# Mutating a minibinder against recombination protein NinG

The starting design is a 70-residue minibinder that rests its first and third helices against a largely helical surface of NinG, a recombination protein from Pseudomonadota. All structures here are predicted, and the binding outcomes are computed from them rather than measured.

Target sequence: MRKERLKSRTDHLREAQAVINRYVRLRDDHLGCVSCDKPATWGGQWHCSHFRSVGAAPQLRFNLWNMNKSCSACNNHLSGNLMAYRPRLIEKIGQAKVDRLESDNSVARHDIPYLKRLKAVFSKKIRRLEARRKCSAA

Starting design: MLKFPKLEEIKDPAEALEAADEFGELVYKSGDEESAKKLFKEAVAKFKKLGFSQSIFDRLEQIVEEEFNQ

Predicted complex (target, then binder):
């Protein structure tokens, strides 16, 4: 009988991030890029970019206000086109939520049980959102 | 009747994530946002006694809110 290798914490981080990024792109499917004028109908590859980067604010890496759909050009900038991101994000979610993102000094606590649960929760949210959109399109 | 799922059984943040997601779905189906705000505040008060951090409460709030904004 083959034994599967146990996944590391880093593996679980990557998997949770991938699922949540997919959720964010689905949530924002009707929108264009958060940080530039590319419309929802743009034909290139969509990404999920963080307002506060994972490196600078690891506690916010799964925060849904901090994660928004972006085009590849904006996503590839060092700061995610932050100069344009901030005012557009304020318009999208409001000043109060952006202030909470900028004032968050908490410590990231992402152990393996938490990451597995996060991945499962967002996998379920994706399925629910897809199902709801099929119903509301009628 | 709208309730926060498994509130008395939750011991850690991972369980709270699942319960919050279930709660958000229940609120979406019921449409009773007034009761939802009260129930969420009561759940957070209990989680504060268990020692959950503020970042967890922000995360739980977002998980529930995402169901309202569909």
């Amino acid at each position: 009988m083959r034994k599967e290798r146990l996944k590391s914490r880093t593996d679980h981080l990557r998997e949770a991030q991938a699922v949540i990024n997919r959720y964010v792109r689905l949530r924002d499917d009707h929108l264009g890029c958060v940080s530039c004028d590319k419309p929802a109908t743009w034909g290139g590859q969509w990404h999920c970019s963080h307002f506060r980067s994972v490196g600078a604010a690891p506690q916010l890496r799964f925060n849904l206000w901090n994660m928004n759909k972006s085009c590849s050009a904006c996503n590839n900038h060092l700061s995610g086109n932050l100069m344009a991101y901030r005012p557009r994000l304020i318009e999208k979610i409001g000043q109060a939520k952006v202030d909470r993102l900028e004032s968050d000094n908490s410590v990231a606590r992402h152990d393996i049980p938490y990451l597995k649960r996060l991945k499962a929760v967002f996998s379920k949210k994706i399925r629910r959102l897809e199902a709801r959109r099929k119903c509301s399109a009628a | 009747m709208l309730k926060f799922p498994k509130l008395e059984e939750i011991k850690d943040p991972a369980e709270a994530l699942e319960a919050a997601d279930e709660f958000g779905e229940l609120v979406y189906k019921s449409g009773d946002e007034e009761s939802a705000k009260k129930l969420f505040k009561e759940a957070v008060a209990k989680f504060k006694k268990l020692g959950f951090s503020q970042s967890i409460f922000d995360r739980l709030e977002q998980i529930v809110e995402e169901e309202f904004n569909q």

On binder helix 1, Leu17 lies against target Tyr114, Arg117 and Leu118, while nearby acidic side chains pair with target Arg117, Lys125 and Arg128. On binder helix 3, Gln62 meets the target loop from Asn63 to Trp65, and Ile63 touches target Phe122 and Lys125. Each round applies its mutations to the best design so far, and mutations always refer to the binder.

1. Is complex formation predicted to be favoured or disfavoured by A14L, E61G and Q62G? Strongly disfavoured, so the starting design stays. Binder Leu14 adds contact with target Pro113, but the glycines give up a salt bridge to target Arg100 and hydrogen bonds to target Asn63 and the Leu64 backbone. These losses probably outweigh the added packing, and glycine's flexibility may also loosen helix 3.

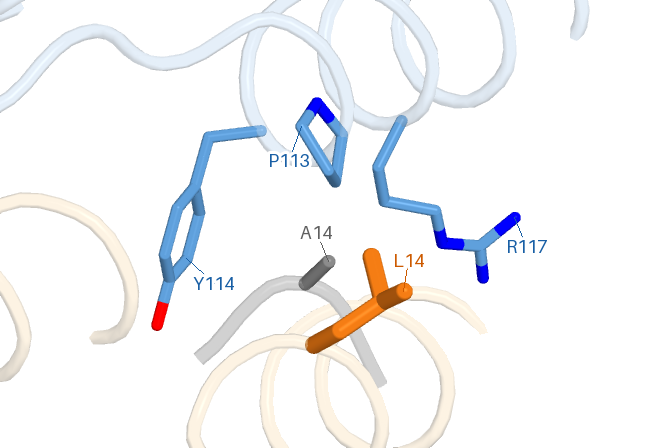
A14L beside target Pro113, Tyr114 and Arg117, with the old side chain gray, the new one orange and target residues blue. Throughout, dashed lines are the polar contacts of just the one model drawn; a bond that most other predictions lack is treated as absent in the text.

2. Do A14Y, E18Q and Q62L leave predicted binding unchanged? No, it falls sharply, and they are discarded. The variant cannot be placed reliably, so its contacts are unknown. Chemically, binder Gln18 lacks the charge that paired with target Arg117, and binder Leu62 has no side-chain group to hydrogen-bond with the target loop. Either could matter, as could the bulky tyrosine.

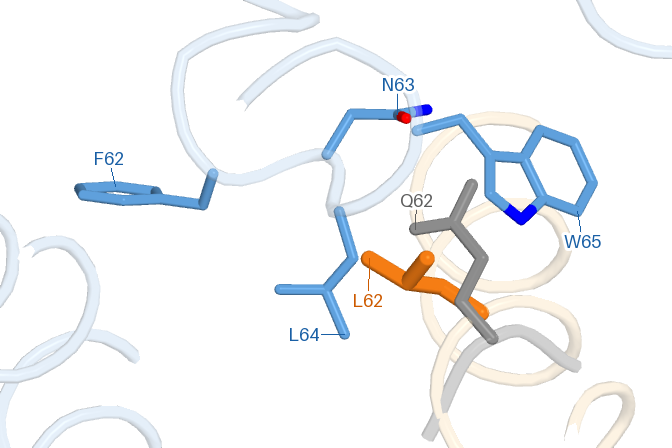
Q62L laid onto the earlier design's pose, near target Asn63, Leu64 and Trp65.

3. Tighter or looser predicted binding after E25Q, I56E and E67D? Tighter, and all three carry forward. Binder Glu56 trades packing against target Tyr114 for a salt bridge to target Arg109. Binder Gln25 still touches target Arg128 without the charge pair, and the shorter Asp67 keeps target Lys125 and Arg128 but loses Arg132. The new salt bridge is a plausible source of the gain, though no mutation is tested alone.

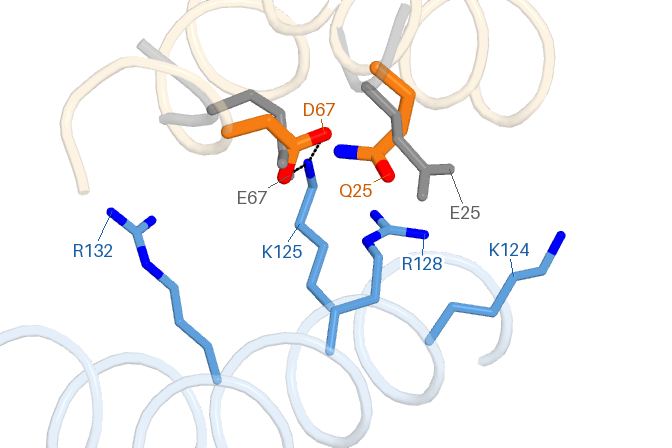
E67D and E25Q with target Lys125, Arg128 and Arg132.

4. Is the variant with F52Y and Q62D predicted to improve on the best design so far? No, it is a large step backward and is dropped. Binder loop position 52 makes little contact before or after. Binder Asp62 still bonds to the target's Leu64 backbone but loses Asn63, and binder Glu56 parts from target Arg109. A short, charged side chain may fit the loop less well than glutamine.

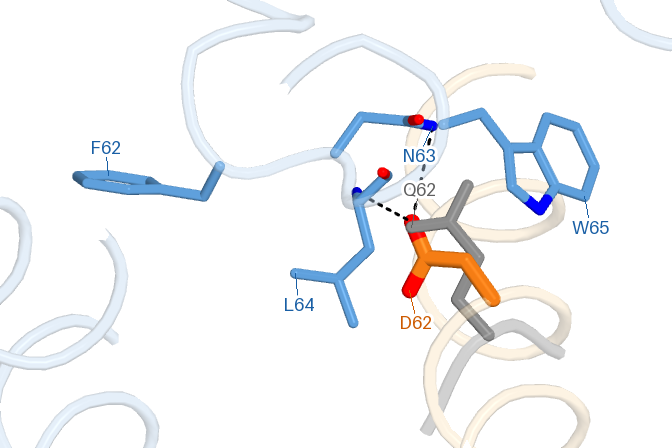
Q62D against target Phe62, Asn63, Leu64 and Trp65.

5. What do Q25E, G51N and R59Y do to predicted affinity? They leave it about the same and are not kept. Binder Glu25 regains its salt bridge to target Arg128, and binder Tyr59 leaves target Tyr114 to reach Asn63, Phe122 and the Phe62 backbone. In the binder's loop, Asn51 loses glycine's backbone hydrogen bond to target Arg109. Gains and losses may cancel.

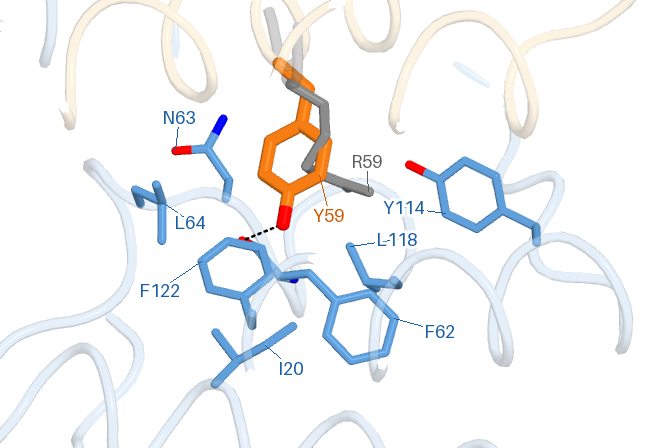
R59Y among target Phe62, Asn63, Tyr114, Leu118 and Phe122.

6. Is modelled complex formation favoured or disfavoured by D58E and R59K? Neither, so the round 3 design stays. Binder Glu58 adds a hydrogen bond to target Asn63 while remaining near both the attractive Arg100 and the repulsive Asp104. Binder Lys59 exchanges target Tyr114 for Phe122 and a bond to the Phe62 backbone. Both mutations preserve charge, which may explain the even result.

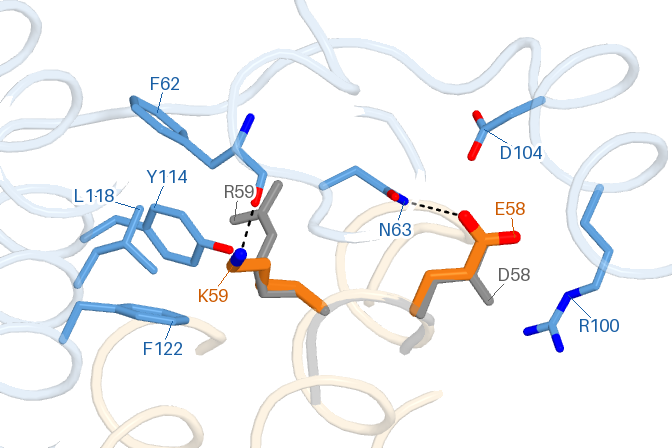
R59K and D58E with target Phe62, Asn63, Arg100, Asp104 and Phe122.

7. Do E61L, E66R and D67Q leave computed binding unchanged? No, it drops steeply, and none is retained. No dependable pose emerges. Previously, binder Glu61 paired with target Arg100, binder Glu66 bonded to target Tyr23, and binder Asp67 paired with target Lys125 and Arg128. Removing three acids from helix 3 and adding an arginine probably suits this positive surface poorly.

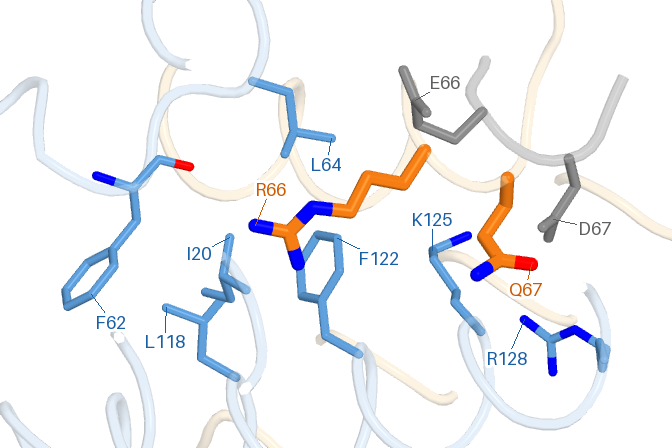
E66R and D67Q laid onto the earlier design's pose, near target Leu64, Lys125 and Arg128.

8. Tighter or looser modelled binding after E18G, S53A and S55Q? Neither, really, and they are set aside. Binder Gly18 loses the salt bridge to target Arg117, while position 53 still only grazes target Arg109. Binder Gln55 bonds to the target's Val107 backbone in place of Ser106. The charge pair at binder position 18 appears dispensable, unless new contacts compensate.

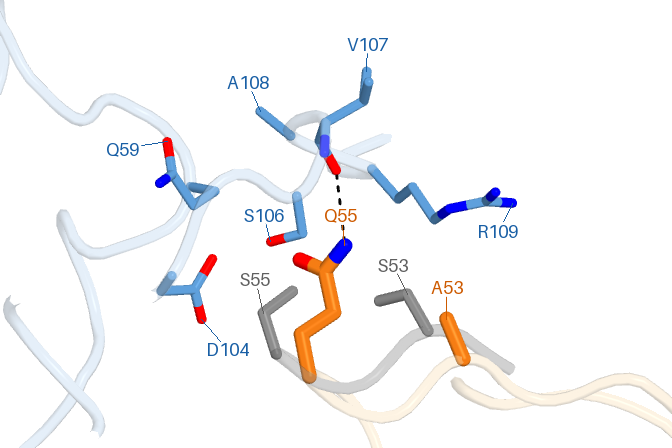
S55Q and S53A near target Gln59, Ser106, Val107 and Arg109.

9. Are Y28E, F52W and Q70G predicted to improve on the best design so far? No, the variant is roughly equal and is not adopted. Binder Glu28 turns a glancing contact with target Arg132 into a salt bridge. Binder Trp52 finds no lasting partner, and the terminal Gly70 gives up target Leu129. These outlying positions seem to have little net influence.

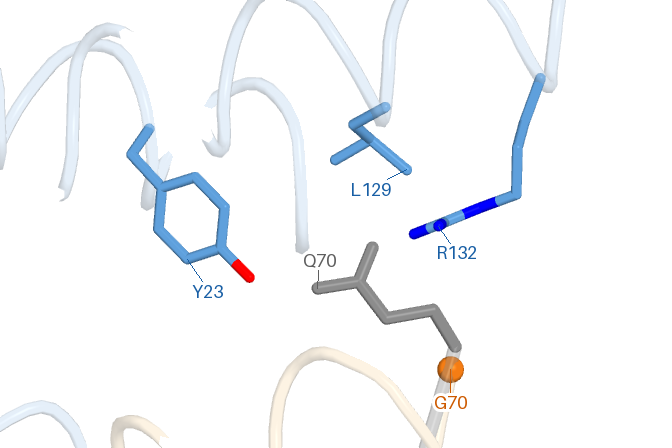
Q70G beside target Tyr23, Leu129 and Arg132.

10. What do L17F and D67S do to expected affinity? They lower it and are rejected. Binder Phe17 keeps target Tyr114 and Leu118 but loses Arg117. Binder Ser67 offers a hydrogen bond to target Lys125 where aspartate formed salt bridges with Lys125 and Arg128. The missing charge, the larger ring or both could be responsible.

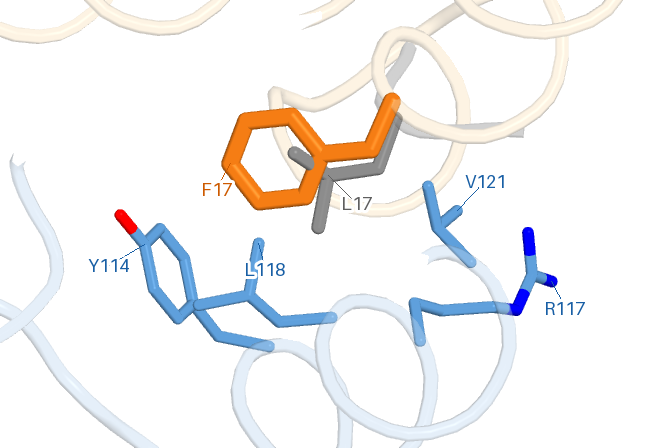
L17F against target Tyr114, Arg117, Leu118 and Val121.

11. Is predicted complex formation favoured or disfavoured by L17Y and Q62E? Heavily disfavoured, so the round 3 design stays. Binder Tyr17 retains only target Tyr114, and binder Ile63 loses target Phe122. Binder Glu62 makes the same contacts as glutamine, so these reveal no fault there. Burying its charge could still be costly, as could placing a large, more polar ring in leucine's site.

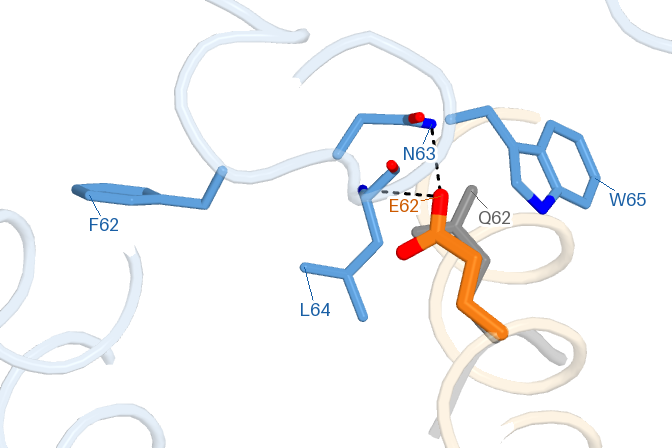
Q62E with target Phe62, Asn63, Leu64 and Trp65.

12. Do S55P and R59M leave predicted binding unchanged? No, it goes up, and this becomes the best design so far. Binder Met59 keeps target Phe62 and Leu118 and exchanges Tyr114 for Phe122. Binder Pro55 still touches target Gln59 and rests against Ser106 instead of hydrogen-bonding to it. Tyrosine and lysine also reached target Phe122, so any advantage of methionine may lie in being nonpolar within a hydrophobic patch. Proline could also help by stiffening the start of helix 3.

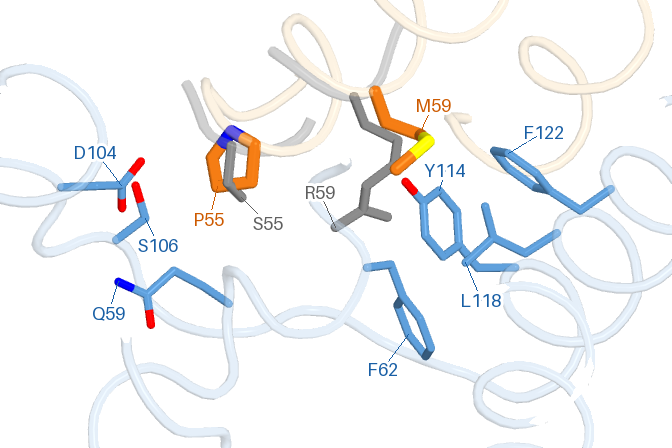
R59M and S55P with target Gln59, Phe62, Ser106, Leu118 and Phe122.

13. Tighter or looser computed binding after Y28R, E66S and D67E? Neither, so the round 12 design stays. Binder Arg28 brings a like charge against target Arg132, while the longer binder Glu67 gains a salt bridge to that same arginine, perhaps offsetting it. Binder Ser66 leaves target Tyr23 and Leu64 to bond with Lys125, suggesting that this glutamate is replaceable.

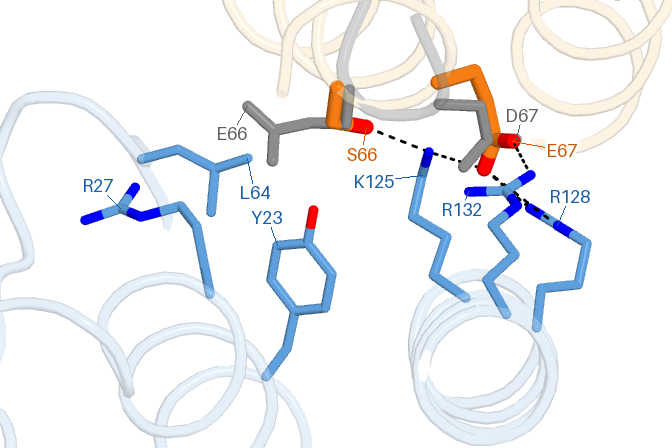
D67E and E66S near target Tyr23, Leu64, Lys125, Arg128 and Arg132.

14. Is the variant with Y28R and Q70N expected to beat the best design so far? No, it is about level and is not kept. Binder Arg28 again touches target Arg132, which now pairs with binder Asp67. The shorter binder Asn70 loses a hydrogen bond to target Tyr23 and only brushes Leu129. As in round 9, the binder's last residue seems to contribute little.

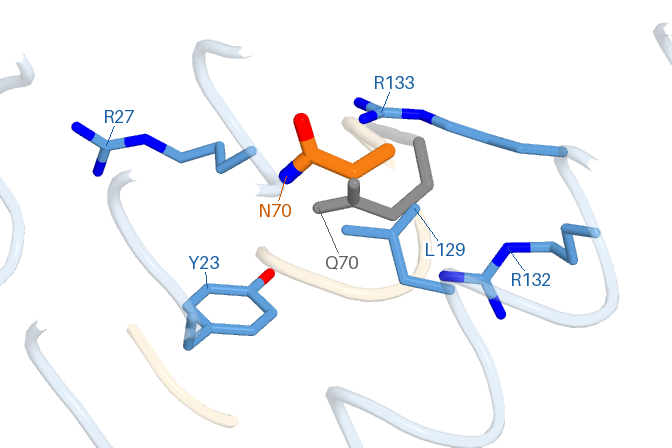
Q70N among target Tyr23, Arg27, Leu129 and Arg132.

15. What do P13F, A14F and L17M do to modelled affinity? They lower it and are dropped. Binder Phe13 keeps target Tyr114, and binder Phe14 adds packing and a backbone hydrogen bond with target Arg117. However, binder Met17 loses target Tyr114, and binder Gly51 and Glu56 lose their bonds to target Arg109. Extra bulk on helix 1 may shift the binder enough to spoil contacts elsewhere.

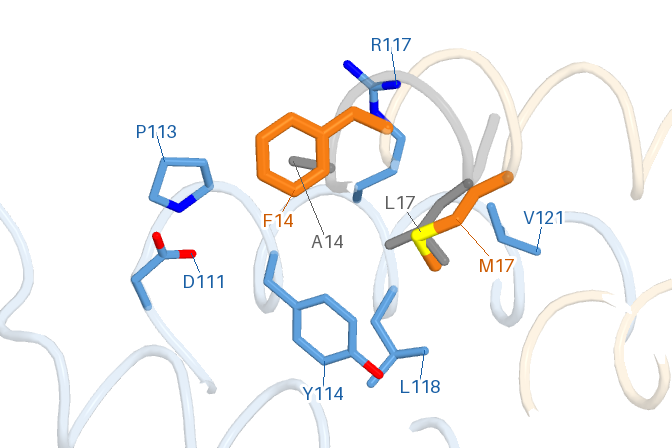
L17M and A14F against target Pro113, Tyr114, Arg117 and Leu118.

16. Is computed complex formation favoured or disfavoured by D58E, I63R and Q70Y? Greatly disfavoured, and none carries forward. Binder Arg63 abandons target Val121 and Phe122 and sits near the positive Lys125 and Arg128. Binder Glu58 bonds to target Asn63 but loses Arg100, and binder Tyr70 merely grazes target Arg27. Since D58E and other changes at position 70 were tolerated earlier, I63R is the likeliest cause, though it is not isolated.

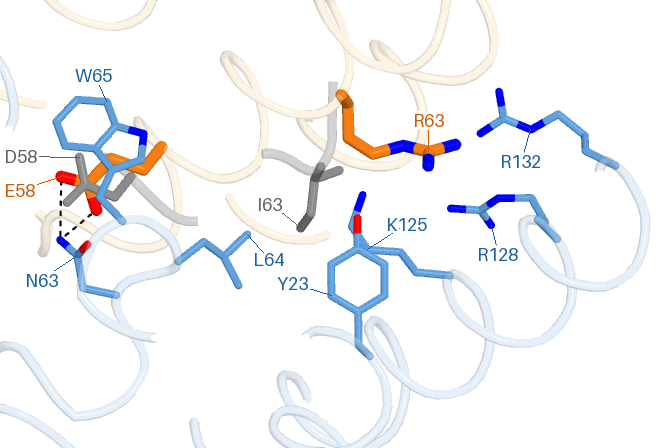
I63R and D58E, with the old binder laid onto the new pose, near target Asn63, Lys125 and Arg128.

17. Do L17V and E18K leave expected binding unchanged? Yes, essentially, so the round 12 design stays. Binder Val17 keeps leucine's partners and adds target Val121. Binder Lys18 loses salt bridges to target Arg117 and Lys124 and puts a like charge beside Arg117. The contacts do not fully explain why this is tolerated, though a new pair between binder Glu65 and target Lys97 may compensate.

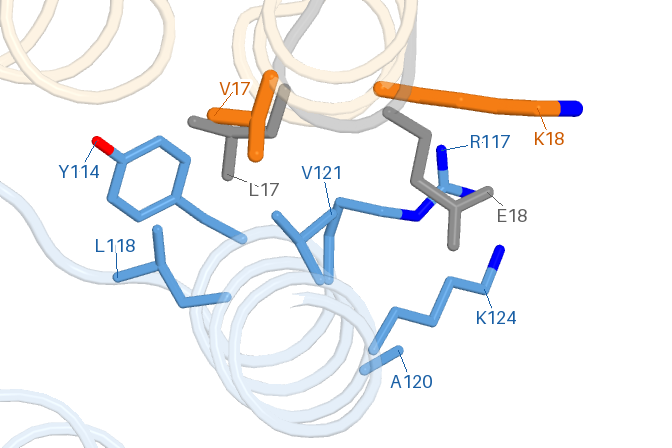
L17V and E18K with target Tyr114, Arg117, Val121 and Lys124.

18. Are Y28R and D67E predicted to be an improvement on the best design so far? No, the result is roughly equal, and they are left out. Binder Arg28 lies against target Arg132, which tyrosine only skimmed, and binder Glu67 extends its salt bridges to that residue. The match with round 13 suggests that E66S made little difference there.

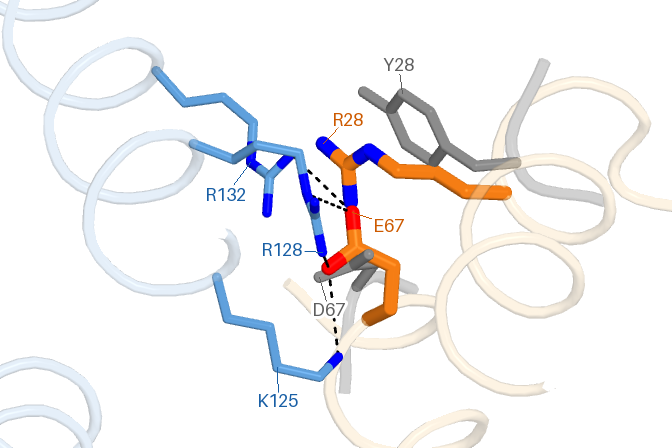
D67E and Y28R beside target Lys125, Arg128 and Arg132.

The best design overall comes from round 12. It carries E25Q, S55P, I56E, R59M and E67D, and is predicted to bind far better than the starting design, with a confidently modelled interface.

Final design: MLKFPKLEEIKDPAEALEAADEFGQLVYKSGDEESAKKLFKEAVAKFKKLGFSQPEFDMLEQIVEEDFNQ

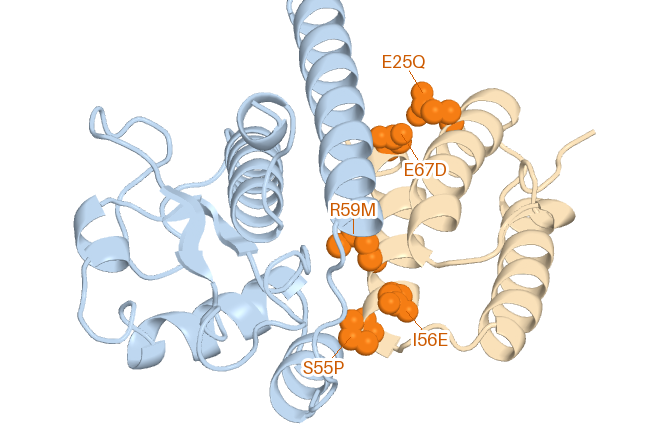
The whole final complex, with the target pale blue, the binder pale orange and side chains that differ from the start as orange spheres.

Against NinG, the predictions favour a hydrophobic centre bordered by acidic side chains. Binder Leu17, Met59 and Ile63 form that centre, covering target Phe62, Tyr114, Leu118, Val121 and Phe122. Position 17 appears to suit a compact aliphatic residue such as leucine or valine. Beside the centre, binder Gln62 supplies a neutral amide for target Asn63 and the Leu64 backbone. Every variant replacing it fares far worse, although each carries other mutations too.

Around the centre, binder Asp21 and Asp67 pair with target Lys125 and Arg128, binder Glu56 with target Arg109, and binder Asp58 with target Arg100. Either acid seems to serve at binder position 67, and proline at 55 is favoured together with methionine at 59. Binder positions 18, 28 and 70 look permissive. The predictions argue against a positive charge at binder position 63, stripping several acids from helix 3 at once, and crowding binder positions 13, 14 and 17 with aromatic rings.